The target is an N-acetyltransferase from Alphaproteobacteria. Its binding site combines an exposed strand edge, the loops around it and the face of a neighbouring helix.

Target sequence: MVFGDRDAGGGSVTSLTIERLGKDLTALEDALLAAQLPIDDLQEPDRLFFRFKEDADLVAFAGLEGRGPNRLIRSIVVVEERRNSGLGRDIISSLETLAHDIGVSTLHLLTTDAAPFFARLGYAVCDRAAAPAAIAMSREFAGLCPASAIYMVKELRR

Starting binder, 64 residues: METFAQRFREFLREKGFNSPFILIRDEDAKKPEEYKAIPKNLSPEESEIFYRLWREFIEEAKRQ

The predicted pose of the binder on its target:
């Protein structure tokens, strides 16, 4: 996941357009590679990928992995020129709104260096041994993410 | 207004209902009815008003 350290601030954007990506993931792959993030499993099933736009401007990519009420957040990249502009909170809030709308009750993630950011957004550090089977079986838990990555969880309400 | 989001934001403002929302669509969507709007942090009563305004906006957009 790639955020600027100052992305947790209150942004001025009150509405984002979320576009679900189709079969052509070239733009997402390019963004992930430039951020030195994995691209090996993007075409596997049970993955949804999105671009986030402020009006016409691309600001981020993000993904959800899994089926059912527990989903893994993955592949978050804020575009370089928008990092540290306070958009991270708005992007995660919008992803949470979308996830809730499609029936997700709990969001999970692994992060090496964004734990303080997610903690400010209400995510709590959790033991990997407590992960639901659907999350524990993911490529990220199996080794795609470093063993040092911190597991964090948030329950969605309302 | 250039984007669909900008147009809906202005529509809401004109109706005195300035609230945050997200728009969701597939990347290849072209028609107004292929967009979904979801309000952020509204009561059930406020959400009902939001969705009525969204339907009005969509009907106007379809005529253009």
């Amino acid at each position: 996941m790639v955020f600027g350290d100052r992305d947790a601030g209150g942004g001025s954007v009150t509405s984002l357009t979320i576009e679900r990506l189709g079969k052509d993931l070239t733009a997402l792959e390019d963004a992930l590679l430039a951020a030195q993030l994995p691209i090996d499993d993007l075409q596997e099933p049970d993955r949804l990928f999105f671009r986030f736009k402020e009006d016409a401007d691309l600001v981020a990519f993000a993904g959800l992995e899994g089926r059912g009420p527990n989903r893994l957040i993955r592949s978050i990249v804020v575009v370089e020129e928008r990092r540290n502009s306070g958009l991270g909170r708005d992007i995660i809030s919008s992803l949470e709104t979308l996830a809730h709308d499609i029936g997700v009750s709990t969001l999970h993630l692994l992060t090496t260096d964004a734990a303080p950011f997610f903690a400010r957004l209400g995510y709590a550090v959790c033991d990997r041994a407590a992960a639901p089977a659907a999350i524990a079986m993911s490529r990220e838990f199996a080794g795609l993410c470093p063993a040092s990555a911190i597991y964090m969880v948030k329950e969605l309400r309302r | 207004m250039e984007t669909f989001a900008q147009r809906f934001r202005e529509f809401l403002r004109e109706k005195g209902f300035n609230s945050p929302f997200i728009l969701i669509r597939d990347e290849d969507a072209k028609k107004p009815e292929e967009y979904k709007a979801i309000p952020k942090n509204l009561s059930p009563e406020e959400s009902e008003i939001f969705y009525r305004l969204w339907r009005e906006f969509i009907e106007e957009a379809k005529r253009q």

Structures are computed, and every verdict on binding is a prediction from the modelled interface, not a measurement. Each mutant is compared with the baseline, the best design so far. Substitutions are always in the binder, whose first strand initially pairs with target Leu16 to Arg20.

## Mutant 1

Do leucine in place of Phe21, isoleucine in place of Leu23 and alanine in place of Arg25 weaken or strengthen binding? They are predicted to weaken it.

The central strand pairing survives, but position 21 loses its backbone bond to target Thr14, Ile23 stops packing against target Thr17, and Ala25 cannot form a salt bridge with target Glu19. Backbone pairing alone seems insufficient.

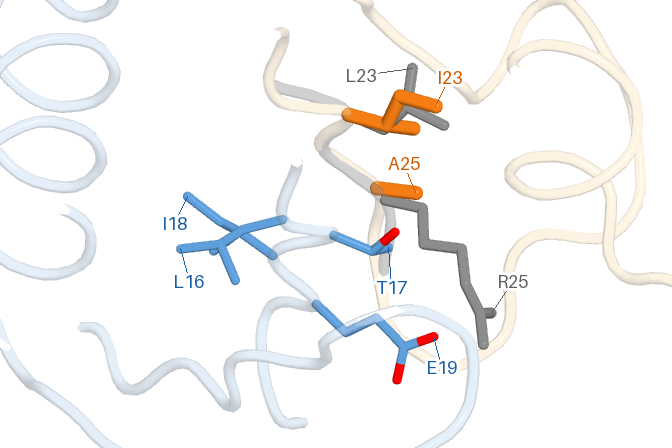
Ala25 and Ile23 near target Leu16 to Glu19, with old side chains gray, new ones orange and target residues blue. Dashes in these pictures mark polar contacts in a single prediction; the text counts only contacts that most of the models share.

## Mutant 2

Are arginine in place of Gln6, threonine in place of Arg9 and methionine in place of Ile24 affinity-enhancing, affinity-reducing or neutral? Roughly neutral in the model, so the baseline stands.

In the first helix, Arg6 takes over the salt bridge to target Asp55, while Thr9 keeps the hydrogen bond to target Ser15. Met24 still rests against target Leu98.

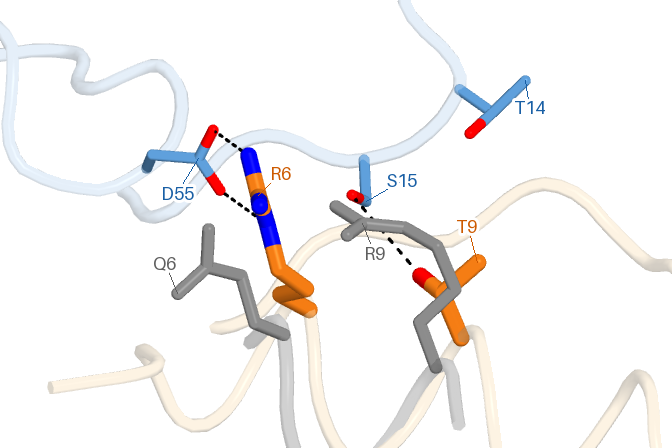
Thr9 and Arg6 with target Thr14, Ser15 and Asp55.

## Mutant 3

Is binding gained or reduced with threonine in place of Ile24, glutamine in place of Arg25 and arginine in place of Glu27? Predicted binding is greatly reduced.

Polar Thr24 only grazes target Leu98, and Gln25 lacks the charge to pair with target Glu19. Loop residue Glu27 was bonded to the backbones of target Arg20 and Gly22 and salt-bridged to target Arg51; Arg27 keeps none of this.

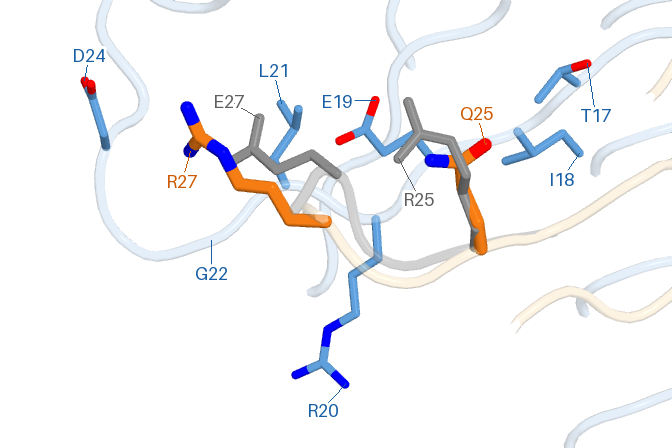
Gln25 and Arg27 beside target Thr17 to Gly22 and Asp24.

## Mutant 4

Is binding lost with arginine in place of Gln6, tyrosine in place of Arg9 and aspartate in place of Leu23? Yes, predicted binding declines sharply.

The model finds no reliable placement. Arg6 was tolerated earlier, so suspicion falls on bulky Tyr9 or on Asp23, a charged, poor strand former replacing the leucine against target Thr17.

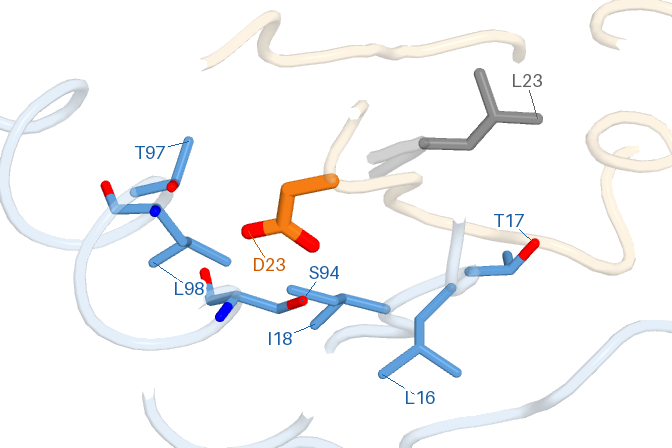
Asp23 overlaid on the baseline's pose, near target Leu16, Thr17 and Ile18.

## Mutant 5

What is the net effect on binding of glutamate in place of Lys40? Essentially none is predicted, and the baseline stays.

This loop residue loses its hydrogen bond to target Ser94, and binder Ile22 slips off target Leu98. A new salt bridge between binder Asp26 and target Arg20 may compensate.

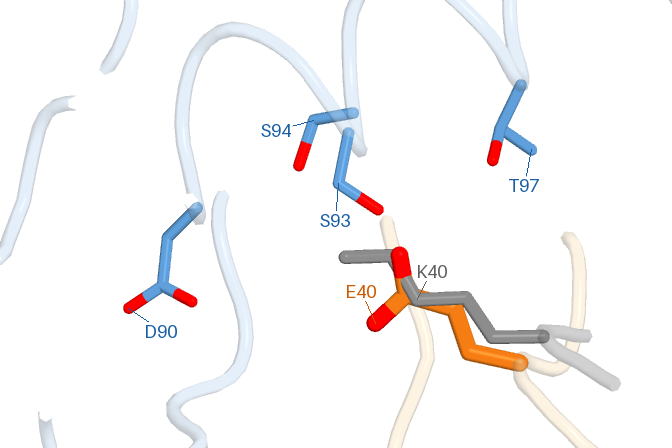
Glu40 facing target Asp90, Ser93, Ser94 and Thr97.

## Mutant 6

Do tyrosine in place of Phe21, leucine in place of Ile22 and phenylalanine in place of Leu23 weaken or strengthen binding? The model says they weaken it.

Tyr21 makes no lasting contact, Leu22 touches target Ile18 but leaves target Leu98, and Phe23 loses the backbone bond to target Leu16. One end of the strand pairing appears to fray.

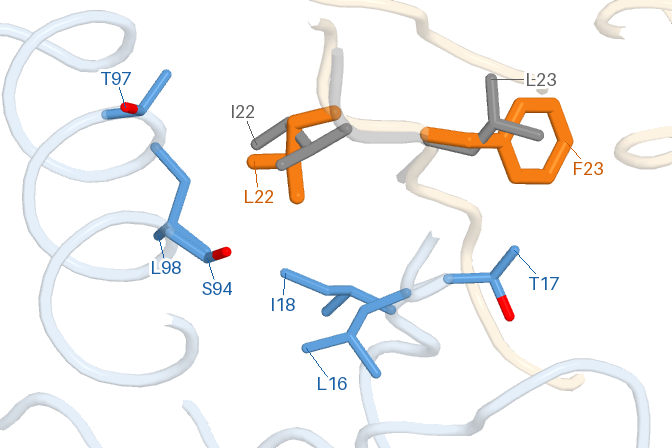
Leu22 and Phe23 with target Leu16 to Ile18, Ser94, Thr97 and Leu98.

## Mutant 7

Are arginine in place of Glu27, asparagine in place of Ile38 and serine in place of Lys40 affinity-enhancing, affinity-reducing or neutral? Strongly affinity-reducing, by prediction.

No dependable complex emerges. Arg27 would bring positive charge toward target Arg51, and Asn38 removes the second strand's hydrophobic side chain from target Thr97 and Asp101. Either could contribute.

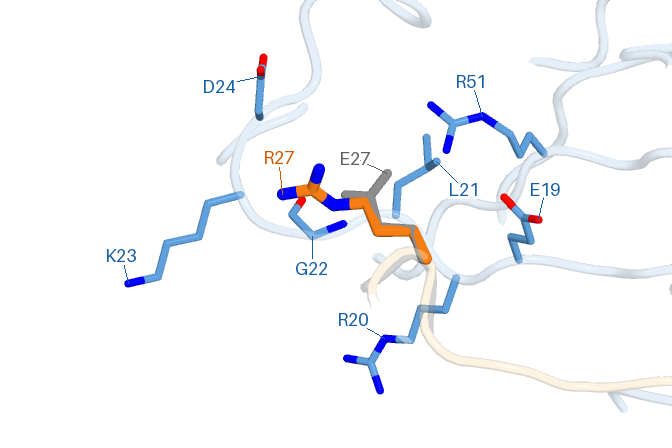
Arg27 overlaid on the baseline's pose, near target Glu19 to Asp24 and Arg51.

## Mutant 8

Is binding gained or reduced with serine in place of Ala5, asparagine in place of Pro20 and valine in place of Ile24? It is gained in the model, and this mutant becomes the baseline.

Ser5 adds a hydroxyl near target Ser15, Asn20 gives up proline's packing against target Thr14, and Val24 keeps the contact with target Leu98. Ser5 and Asn20 touch the target only lightly, so the contacts leave the gain unexplained.

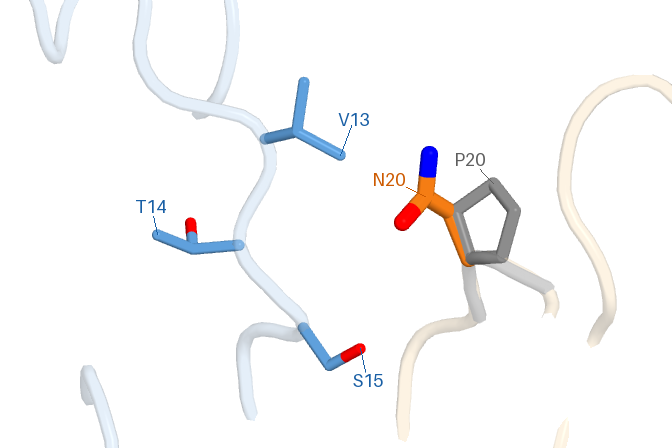
Asn20 beside target Val13, Thr14 and Ser15.

## Mutant 9

Is binding lost with methionine in place of Phe4? No, a gain is predicted, and Met4 is carried forward.

Neither side chain holds a contact with the target. The benefit may be indirect, perhaps through how the first helix settles.

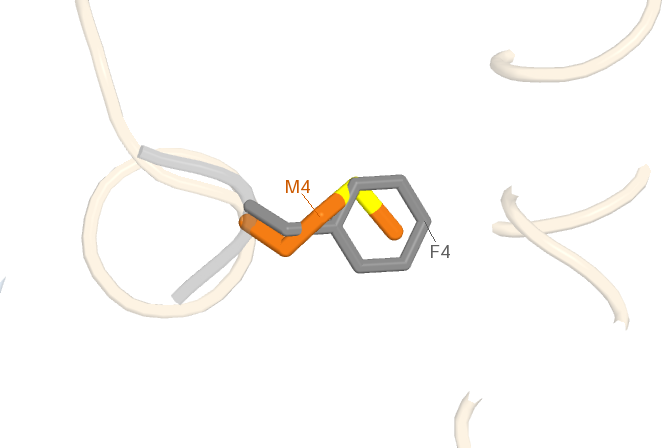
Met4, with no target residue close enough to draw.

## Mutant 10

What is the net effect on binding of threonine in place of Ser19? No appreciable change is predicted, so Ser19 stays.

This loop position has no persistent target contact before or after, leaving the extra methyl group little to do.

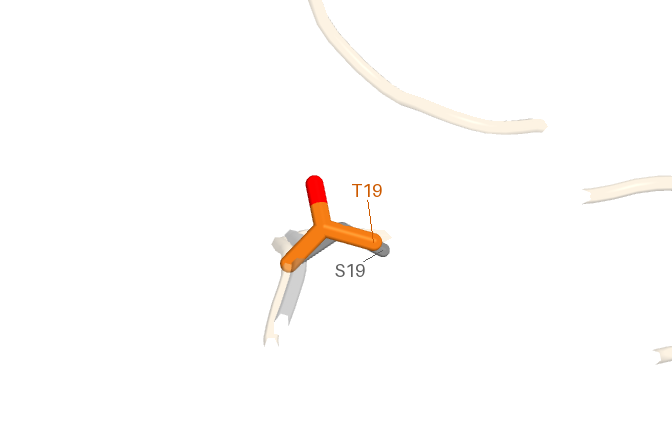
Thr19, with no target residue near enough to show.

## Mutant 11

Do threonine in place of Phe21, leucine in place of Val24 and proline in place of Glu27 weaken or strengthen binding? They are predicted to weaken it severely.

The binder's position becomes uncertain. Proline lacks both a backbone NH and a charge, which could disrupt bonding to target Arg20 and Arg51. Altered packing against target Ser15 and Leu98 may also matter.

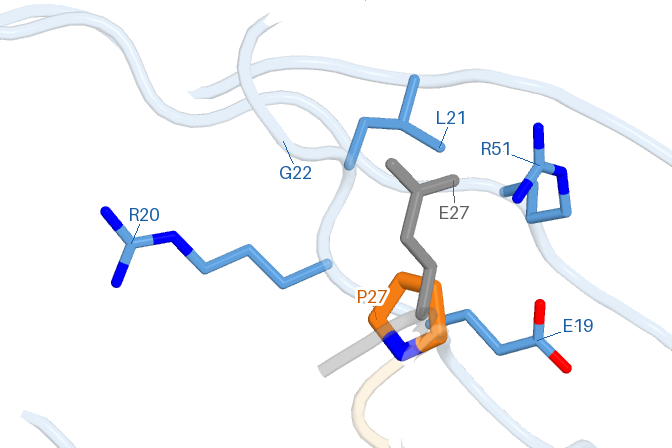
Pro27 overlaid on the baseline's pose, near target Glu19 to Gly22 and Arg51.

## Mutant 12

Are alanine in place of Asn20, tryptophan in place of Phe21 and glutamine in place of Glu27 affinity-enhancing, affinity-reducing or neutral? About neutral in the model, and none is kept.

Ala20 remains peripheral, and Trp21 still lies against target Ser15. Gln27 loses the salt bridge to target Arg51 but keeps its contacts with target Arg20, Leu21 and Gly22, suggesting that fit matters more here than negative charge.

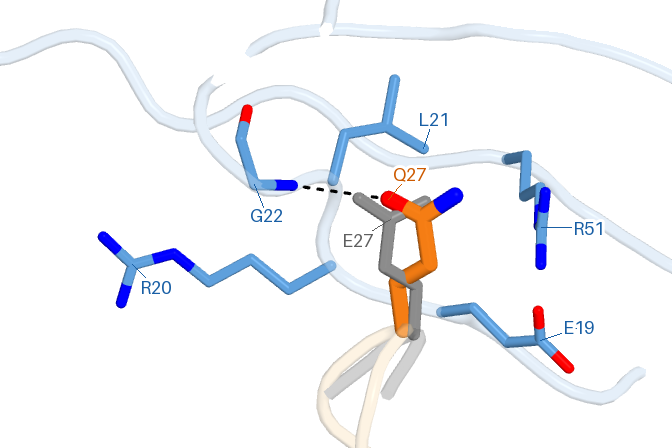
Gln27 with target Glu19 to Gly22 and Arg51.

## Mutant 13

Is binding gained or reduced with lysine in place of Arg25, glycine in place of Ala37 and glutamate in place of Ile49? A gain is predicted, and all three enter the baseline.

Lys25 preserves the strand pairing and the salt bridge to target Glu19 without arginine's close approach to positively charged target Lys53. That may help, but Gly37 and Glu49, though making no stable target contact, could contribute indirectly.

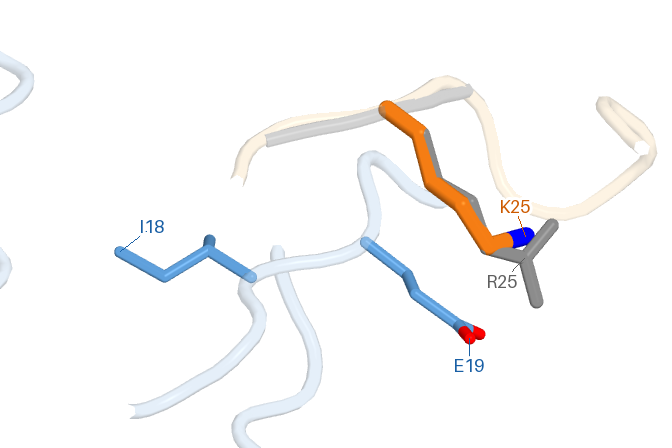
Lys25 beside target Ile18 and Glu19.

## Mutant 14

Is binding lost with alanine in place of Val24, glutamate in place of Lys25 and asparagine in place of Glu27? Yes, the predicted decline is steep.

No trustworthy arrangement is found. Ala24 offers target Leu98 less surface, Glu25 would repel target Glu19, and Asn27 has less reach and no charge.

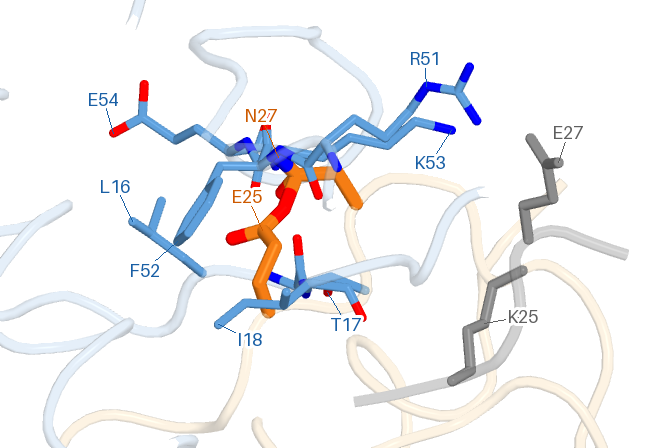
Asn27 and Glu25 overlaid on the baseline's pose, with target Leu16 to Ile18 and Arg51 to Glu54.

## Mutant 15

What is the net effect on binding of proline in place of Asn20, serine in place of Ile22 and glutamate in place of Asp26? A large predicted loss.

The model cannot place this mutant with confidence. Pro20 was present in the starting design and Asp26 only brushed target Arg20, so the likeliest cause is small, polar Ser22 vacating the space among target Ile18, Ser94, Thr97 and Leu98.

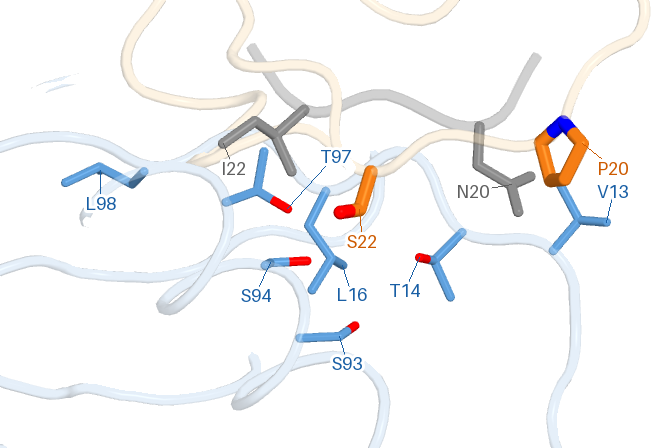
Ser22 and Pro20 overlaid on the baseline's pose, near target Val13, Thr14, Ser94, Thr97 and Leu98.

## Mutant 16

Do isoleucine in place of Val24, arginine in place of Lys25 and aspartate in place of Glu27 weaken or strengthen binding? They weaken it in the model.

Packing against target Leu98 and the salt bridges to target Glu19 and Arg51 all persist, so the contacts do not explain the loss. Two of these substitutions do undo parts of earlier improved mutants.

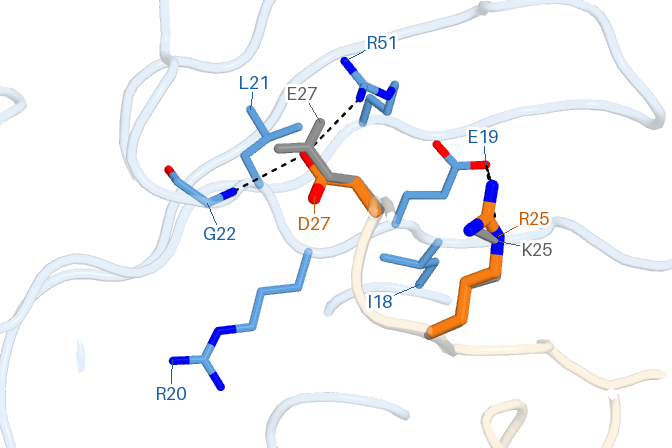
Asp27 and Arg25 with target Ile18 to Gly22 and Arg51.

## Mutant 17

Are proline in place of Ser5, arginine in place of Lys25 and glutamate in place of Lys40 affinity-enhancing, affinity-reducing or neutral? They are predicted to reduce affinity greatly.

Pro5 loses the hydrogen bonds Ser5 now makes to target Ser15 and may distort the helix. Arg25 again approaches target Lys53. Glu40 bonds to target Thr97, whereas Lys40 reached target Thr14, Ser93 and Ser94. Glu40 alone was tolerated on an earlier baseline, so its share is unclear.

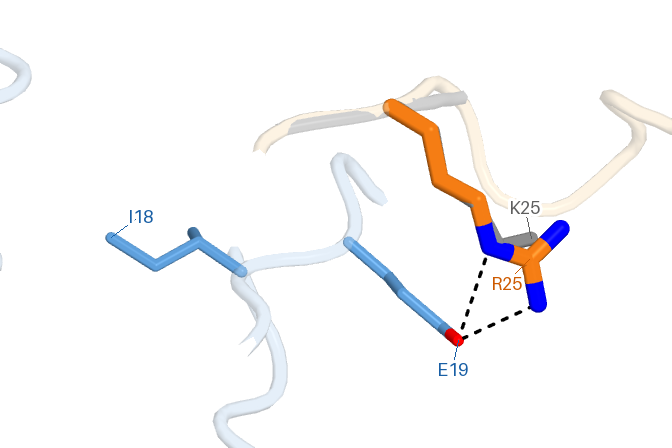
Arg25 beside target Ile18 and Glu19.

## Mutant 18

Is binding gained or reduced with tyrosine in place of Ile22? Predicted binding is much reduced.

Tyr22 adds a hydrogen bond to the backbone of target Leu98 but stops packing against target Ser94. Binder Ser5, Ile38 and Lys40 also lose contacts, suggesting that the ring is too bulky and shifts the interface.

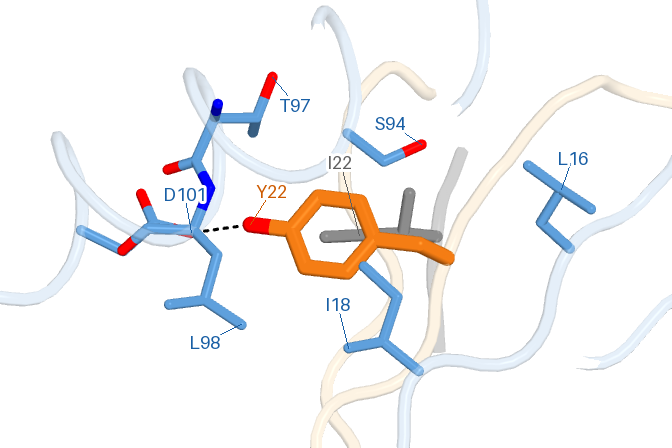
Tyr22 among target Leu16, Ile18, Ser94, Thr97, Leu98 and Asp101.

## Mutant 19

Is binding lost with methionine in place of Arg9? No, it is roughly preserved in the model, and the baseline is retained.

Met9 gives up the salt bridge to target Asp55 and the hydrogen bond to target Ser15, so these links appear dispensable here.

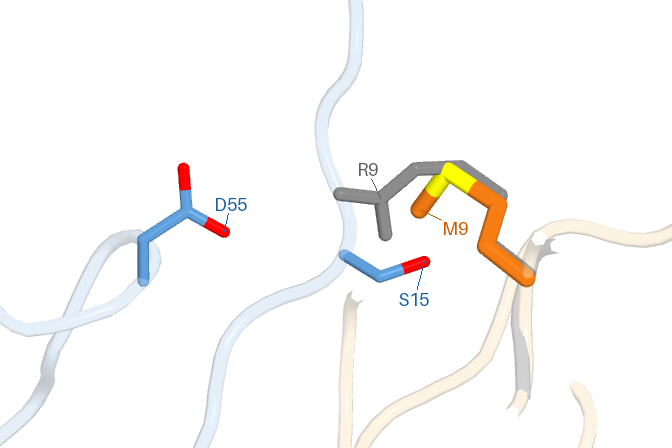
Met9 near target Ser15 and Asp55.

## What the target wants

The best design is mutant 13, which carries Met4, Ser5, Asn20, Val24, Lys25, Gly37 and Glu49. It is predicted to bind far better than the starting design, with a confidently modelled interface.

Final sequence: METMSQRFREFLREKGFNSNFILVKDEDAKKPEEYKGIPKNLSPEESEEFYRLWREFIEEAKRQ

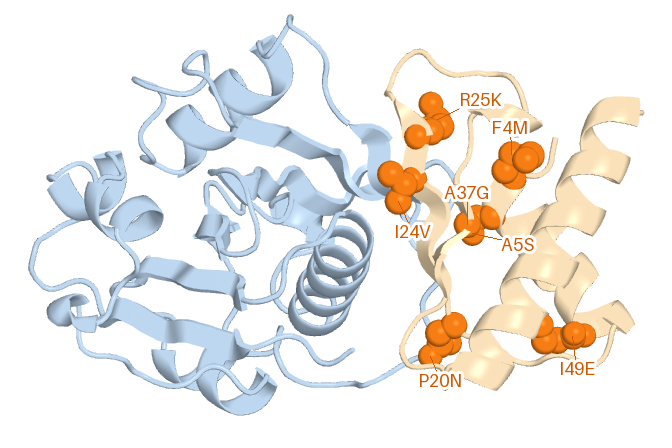
The final complex, with the target pale blue, the binder pale orange and side chains that differ from the start as orange spheres.

The predictions favor a binder strand paired with target Leu16 to Arg20 through Leu23, Lys25 and the adjoining Glu27. Position 22 suits a branched hydrophobic residue, with isoleucine faring best, and position 24 a modest one such as valine against target Leu98. Position 25 suits a positive charge facing target Glu19, preferably lysine, while position 27 takes glutamate or glutamine.

Around this core, the favored design keeps an aromatic at 21 and Ser5 against target Ser15, with Ile38 and Lys40 on the target's helix and Lys36 paired with target Asp101. Positions 9 and 19 appear more forgiving.

The clearest thing to avoid is tyrosine at 22. Proline at 5, serine at 22, aspartate at 23, glutamate at 25 and arginine or proline at 27 also accompany large predicted losses, though each is tested only alongside other substitutions.